Design review of a minibinder against the molybdopterin synthase catalytic subunit

The target was the catalytic subunit of molybdopterin synthase from Actinomycetes, an enzyme of molybdenum cofactor biosynthesis. The site combined a stretch of strands rich in aromatic residues with neighboring loops and helices.

Target sequence: MSTSTVLHSGVSEEPLDLNHALAVVGSADCGAVVGFGGVVRNHDGGREVDRLGYSAHPSAGRVISDIAGEIAQKYDGIRIWVAHRTGPLRIGDPALIAAVASGHRGEAFAACTELVDTVKARAPIWKEQFFTDGTVEWVGVDG

Starting 80-residue minibinder: RRKVMQTLILKGKVIYEDENGNEKEVDAKAIELLDTGEVAIVTVDGERIYQKTNDRLILILGKLKIDLKYIIKRMIEVMQ

Structure prediction before any mutation:
């Protein structure tokens, strides 16, 4: 039970489901399950957004999987599910889902926090913001 | 006259080739796609270094090297 497992990592063009991720990481050996849902919010300085989505560099899935593997190696017996949504989406849709199960809640919270923070800092994924004035902004990495 | 059509907001070092073919590196805060078919590397100091959309631009993000041609191609595609 000392082996950590990355059950899923990558990007998805289909809607993400946090409840699914939480169920997948569950195990008889893991008494704690922590989840994170990163959802799109409309806080863009008052400029009207026509539509939005996410674009990913072709390496994004591999980068997320490498990060998940790094986190998995830091802990004993944790189980990880992580994915970032790509393509068009709406305000309130999940953009990033992470779930971590562990034998201990302190580890589950710590691992989930580090996983999410690292993905947001390092994954080459950009939010596409199409404004009604015809301009487009691409906000990524730390945004 | 150059008009900014799209902005890629980023933070990191960008490697590019200057007009003499020499590799250069700058700290950047944005890449702008212009109506002229050029891209501008916007340095953290606000200076602009002009390149063509097909020029090789590499973003260094920690230990990763990310070729920006894919995202630039996507930026062009959404304007069509």
């Amino acid at each position: 039970m000392s082996t950590s497992t990355v059950l899923h990592s990558g990007v998805s063009e289909e809607p993400l489901d946090l409840n699914h991720a939480l169920a997948v990481v569950g195990s008889a050996d893991c008494g704690a399950v922590v989840g994170f849902g990163g959802v799109v919010r409309n806080h863009d300085g008052g400029r009207e957004v026509d539509r939005l989505g996410y674009s990913a560099h072709p390496s994004a899935g591999r980068v997320i999987s490498d990060i998940a593997g790094e986190i998995a190696q830091k802990y004993d017996g944790i189980r990880i599910w992580v994915a970032h949504r790509t393509g068009p989406l709406r305000i309130g849709d999940p953009a990033l889902i992470a779930a971590v199960a562990s034998g201990h809640r302190g580890e589950a919270f710590a691992a989930c926090t580090e996983l999410v923070d690292t993905v947001k800092a390092r994954a080459p994924i950009w939010k596409e913001q199409f404004f009604t004035d015809g301009t487009v902004e691409w906000v990524g990495v730390d945004g | 006259r150059r008009k900014v059509m799209q902005t890629l907001i980023l933070k990191g070092k960008v490697i590019y080739e200057d007009e003499n073919g020499n590799e250069k590196e700058v700290d950047a805060k944005a890449i702008e796609l212009l109506d002229t078919g050029e891209v501008a590397i916007v340095t953290v100091d606000g200076e602009r270094i002009y390149q063509k959309t097909n020029d090789r631009l590499i973003l260094i993000l920690g230990k990763l090297k990310i070729d920006l041609k894919y995202i630039i191609k996507r930026m062009i595609e959404v304007m069509q």

All structures and binding effects described here were computed, and none was measured.

At the start, the binder's first strand paired with the target backbone at Val136 and Trp138. A binder helix lay across target Pro58, Trp126, Phe130 and Trp138, and the loop preceding it reached target His57, Val63, Arg122 and Pro124. Each mutant carried substitutions in the binder and was compared with its parent, the current lead.

With Leu64→Glu and Val78→Met, predicted engagement with the target intensified. Leu64 had rested against target Val63. Glutamate kept that contact and added salt bridges to target Arg62 and Arg122, despite lying near target Asp66. In the helix, Met78 covered target Phe130 and Trp138 as valine had. Charge pairing was the likelier source of the gain, although this mutant did not separate the substitutions. Both were carried forward.

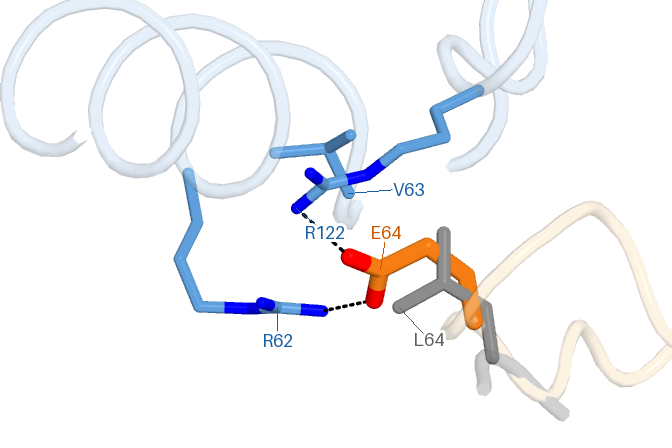
Leu64→Glu beside target Arg62, Val63 and Arg122, with the old side chain gray, the new one orange and target residues blue. Each close-up shows one of several predicted models, with close polar atoms joined by dashes; the text follows the consensus of the predictions, so the two can differ.

The Lys11→Arg mutant was predicted to bind no differently. Neither side chain at this loop position made lasting contact with the target, and the charge was unchanged. Lys11 stayed.

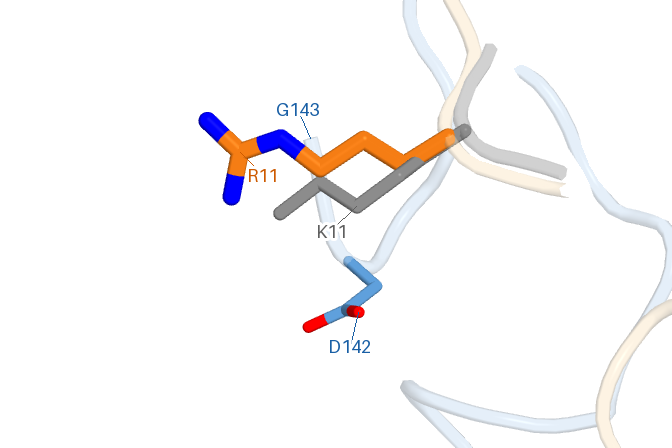
Lys11→Arg with target Asp142 and Gly143.

The takeaway for Leu68→Phe was that modelled binding deteriorated. Leucine in the helix had touched target Trp126, whereas phenylalanine found no stable partner, perhaps because the rigid ring fitted poorly there. Contacts gained elsewhere along the helix did not compensate, and Leu68 was retained.

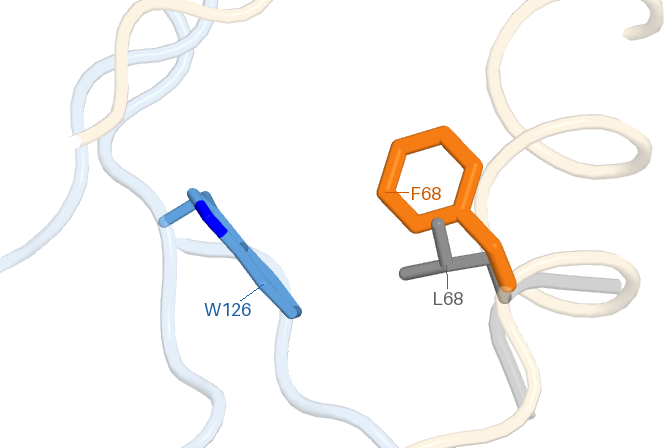
Leu68→Phe with target Trp126.

Against the target, Ile66→Val performed on par with the current lead in the predictions. The smaller loop residue still reached target His57 and Pro124, suggesting that one methyl group was dispensable. The substitution was not adopted.

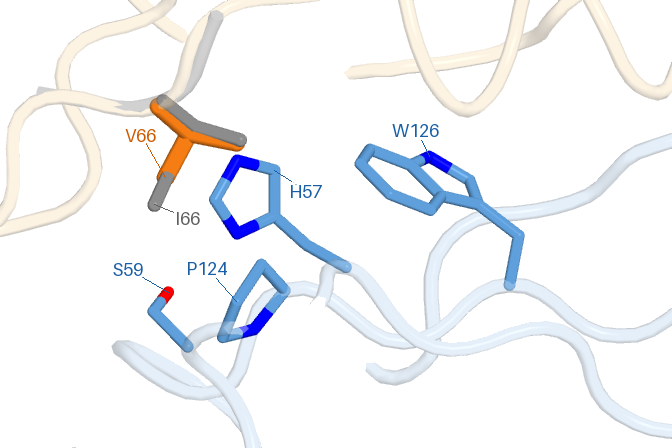
Ile66→Val among target His57, Ser59, Pro124 and Trp126.

With Glu64→Ile and Tyr70→His, predicted engagement faded sharply. Isoleucine kept the contact with target Val63 but gave up the salt bridges, while histidine met target His57 and Pro58 as tyrosine had. The lost charge was the more visible explanation, but a cost from the smaller ring could not be excluded. Neither was kept.

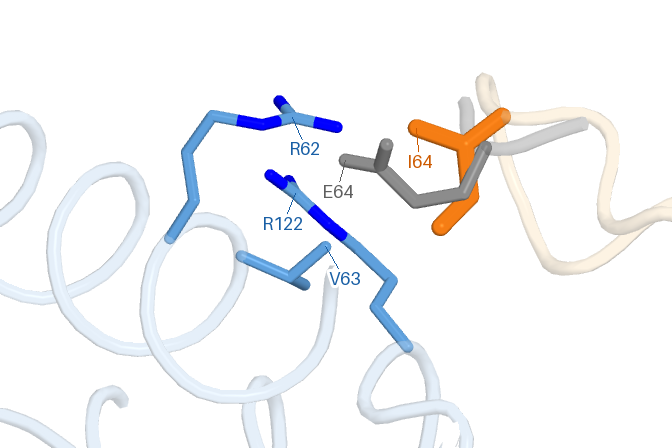
Glu64→Ile beside target Arg62, Val63 and Arg122.

The Glu64→Val mutant was computed to bind far worse. Valine still touched target Val63 but could not pair with target Arg62 or Arg122, and binder Leu61 also lost contact with Arg122. This single substitution showed the value of Glu64, probably because an acid suited the flanking arginines better than a hydrocarbon did.

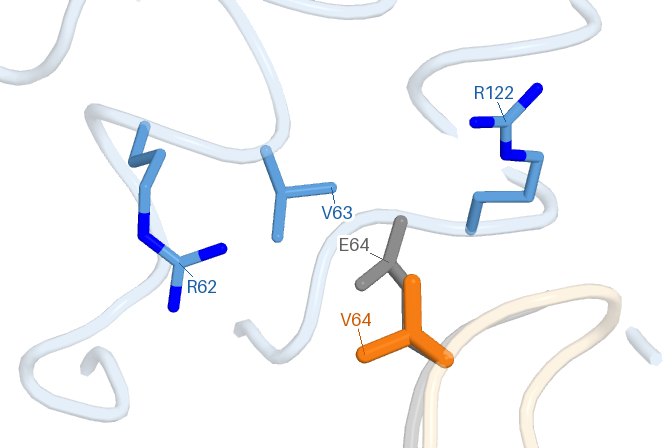
Glu64→Val beside target Arg62, Val63 and Arg122.

For Leu10→Ile, Gly62→Ala and Lys63→Arg together, predicted binding held steady. Ile10 and Ala62 turned glancing contacts into packing against target Trp126 and Arg122, respectively. Arg63 gained a salt bridge to target Glu70 but remained near the positive Arg122. These gains may have been offset elsewhere, since binder Ile9 lost a backbone hydrogen bond to target Gly140 and binder Leu68 left Trp126. The current lead stood.

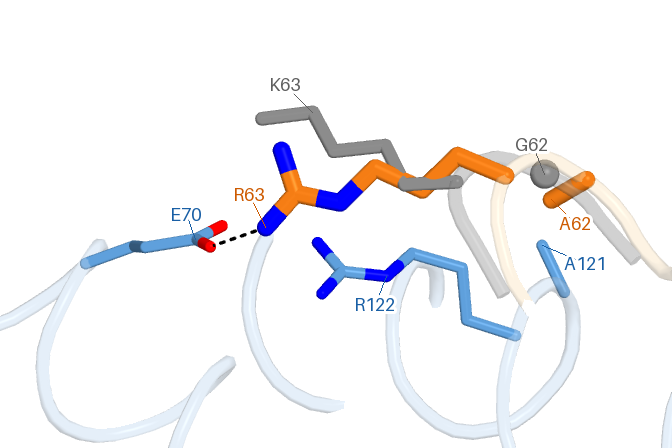
Lys63→Arg and Gly62→Ala with target Glu70, Ala121 and Arg122.

The mutant combining Lys63→Asn, Glu64→Leu and Asp67→Met was predicted to perform far worse than the current lead. The original loop residues had engaged target His57, Arg62, Val63 and Arg122. The mutant could not be placed reliably, so its contacts were unknown, though the result was consistent with earlier losses of Glu64.

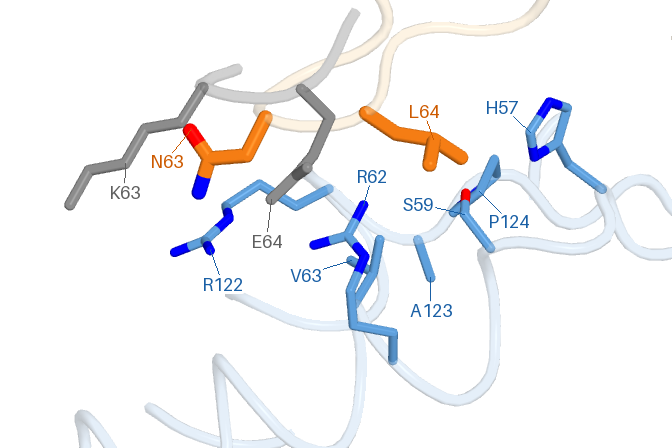
Glu64→Leu and Lys63→Asn, laid onto the earlier design's pose, near target Arg62, Val63 and Arg122.

With Leu8→Glu, Leu61→Ile and Glu64→Asp, expected engagement fell steeply. Leu8 had lain against target Trp126 and Trp138, and Leu61 against target Arg122 and Pro124. No trustworthy pose emerged. A charge beside the tryptophans, altered branching at position 61 or the shorter reach of aspartate could each have contributed, and none was carried forward.

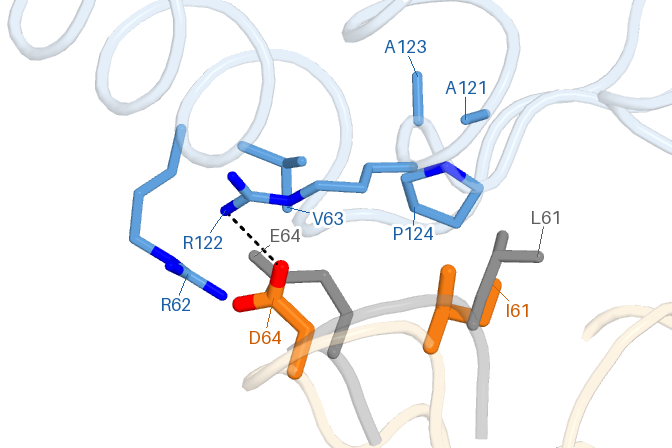
Glu64→Asp and Leu61→Ile with target Arg62, Val63, Arg122 and Pro124.

The Tyr70→Trp mutant was predicted to bind better. Tyrosine in the helix had covered target His57 and Pro58, and tryptophan extended that coverage to target Ser55 and Ala56. Binder Ile71 also regained contact with target Trp138. The broader ring probably filled this surface more completely, and the mutant became the current lead.

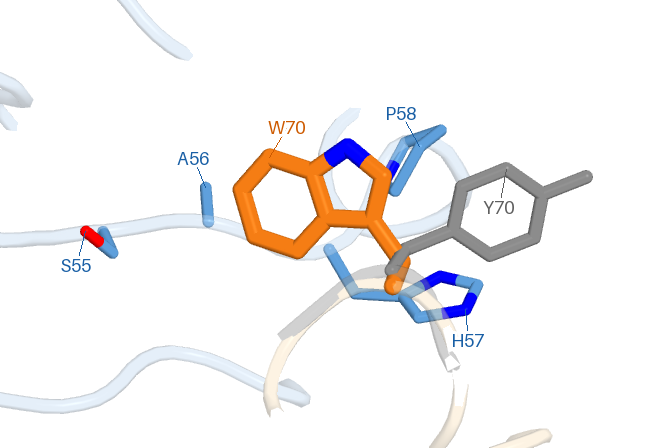
Tyr70→Trp with target Ser55, Ala56, His57 and Pro58.

The takeaway for Leu61→Ile alone was that computed binding deteriorated. Isoleucine stayed against target Arg122 but no longer reached target Pro124. Because these side chains are the same size, the loss pointed to shape, with branching next to the backbone apparently less suitable. Leu61 stayed.

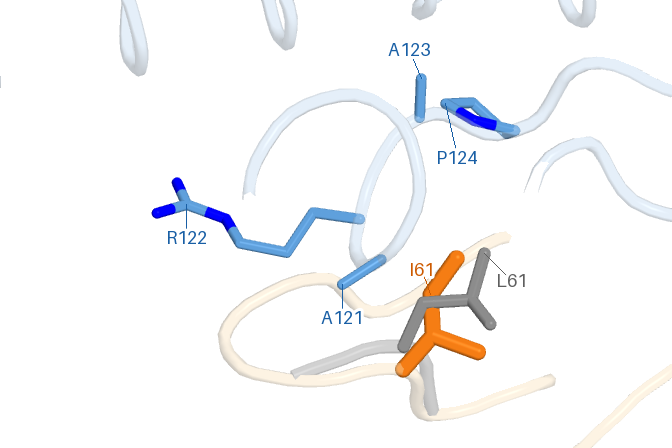
Leu61→Ile beside target Ala121, Arg122, Ala123 and Pro124.

Leu8→Asn with Ile66→Ala performed far worse than the current lead in the predictions. Asn8 still touched target Trp126 and Trp138 and added a hydrogen bond to Trp126, while Ala66 only grazed target His57 and Pro124. Both substitutions removed hydrophobic surface, which the new bond apparently could not replace. Their separate costs were unresolved.

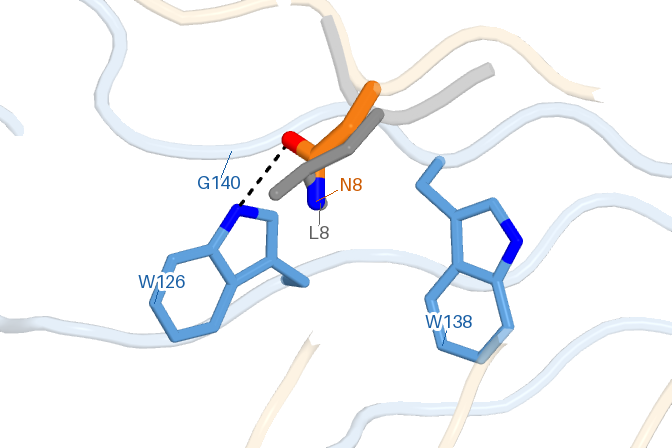
Leu8→Asn with target Trp126, Trp138 and Gly140.

With Leu61→Ile and Met75→His, predicted engagement weakened greatly. The complex was too uncertain for its contacts to be read, but Met75 had packed from the helix onto target Trp138. Since Leu61→Ile alone had cost less, the more polar histidine probably added to the damage.

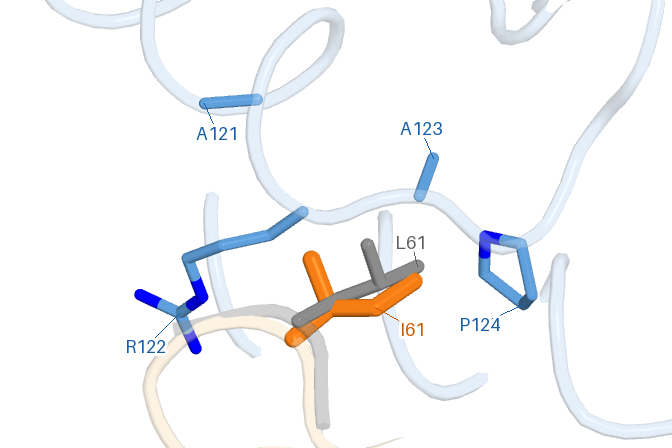
Leu61→Ile with target Ala121 through Pro124.

The mutant carrying Leu8→Met, Leu61→Ile and Glu64→Leu was modelled to bind far worse. Met8 preserved packing against target Trp126 and Trp138, while Ile61 again lost target Pro124. Leu64 touched that proline and target Val63 but formed no salt bridges. The loop changes could plausibly account for the decline, leaving the effect of Met8 unknown.

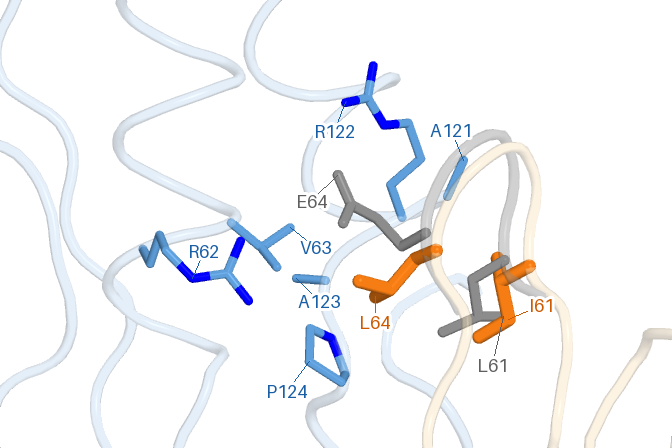
Glu64→Leu and Leu61→Ile with target Arg62, Val63, Arg122 and Pro124.

For Leu61→Asn with Gln80→Arg, predicted binding deteriorated severely. Asn61 exchanged packing against target Arg122 and Pro124 for a hydrogen bond to the backbone of target Ala121. The terminal Gln80 had only brushed target Arg51, and its replacement made no lasting contact. Lost packing at position 61 was therefore the likelier cause. Neither substitution was kept.

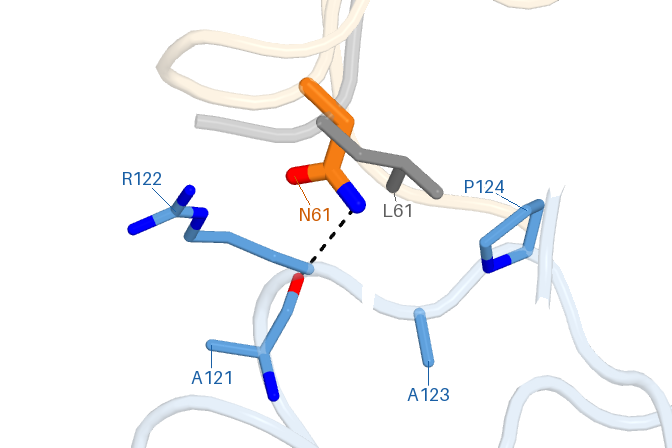
Leu61→Asn beside target Ala121, Arg122, Ala123 and Pro124.

The mutant combining Lys3→Glu, Val39→Leu and Leu59→Glu was predicted to perform better than the current lead. None of the new side chains held a steady target contact, and position 59 gave up its packing against target Trp126. The pose shifted, however. Binder Leu8 and Ile9 gained contacts with target Val136, and Ile9 with target Glu137, while binder Gln6 and Thr7 lost hydrogen bonds to target Trp138. The contacts did not reveal which substitution helped or why, and all were carried forward.

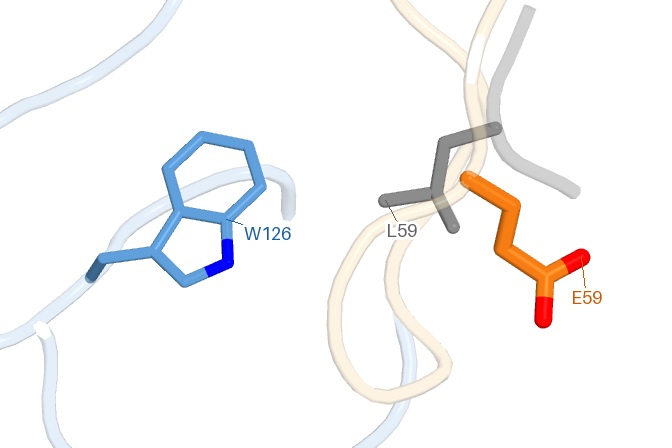
Leu59→Glu with target Trp126.

With Met78→Leu, predicted engagement remained steady. Methionine had spanned target Phe130, Val136 and Trp138, whereas leucine reached only Phe130, and binder Leu10 lost contact with Trp138. The contacts did not explain why this cost so little. Met78 stayed.

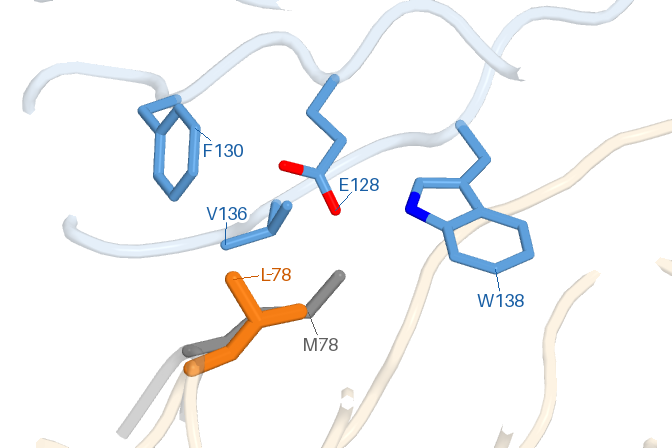
Met78→Leu among target Glu128, Phe130, Val136 and Trp138.

The best design overall carried Lys3→Glu, Val39→Leu, Leu59→Glu, Leu64→Glu, Tyr70→Trp and Val78→Met. It was predicted to bind far better than the start, with a confidently modelled interface.

Final sequence: RREVMQTLILKGKVIYEDENGNEKEVDAKAIELLDTGELAIVTVDGERIYQKTNDRLIEILGKEKIDLKWIIKRMIEMMQ

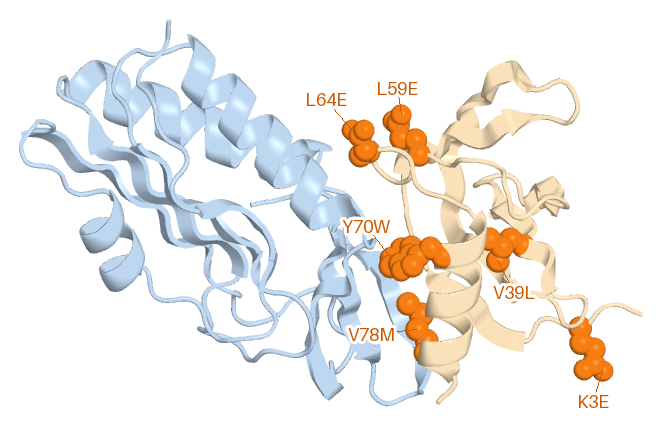
The final complex, with the target pale blue, the binder pale orange and side chains that differ from the start as orange spheres.

Taken together, the predictions favored a binder that paired a strand with the target and covered its aromatic residues. In the final model, binder Ile9 bonded to the backbone of target Val136 and Trp138, flanked by hydrophobic Leu8 and Leu10. The helix did best with a large aromatic at position 70, preferred leucine to phenylalanine at 68, and accepted methionine or leucine at 78. Binder Arg74, never varied, supplied polar contacts to target Ser55 and Glu128.

In the binder loop, the predictions favored glutamate at 64, leucine at 61, and isoleucine or valine at 66. Those preferences were established before the pose shifted. In the final model, Glu64 packed against target Val63 and Pro124 and bonded to the Arg122 backbone without its earlier salt bridges, and Leu61 was no longer among the main contacts, while binder Ile60, Lys63 and Asp67 made hydrogen bonds to the target. The changes to avoid were hydrophobic replacements for Glu64, isoleucine at 61 and phenylalanine at 68. On the weaker evidence of combined substitutions, the predictions also disfavored alanine at 66 and polar side chains at 8, 61 or 75.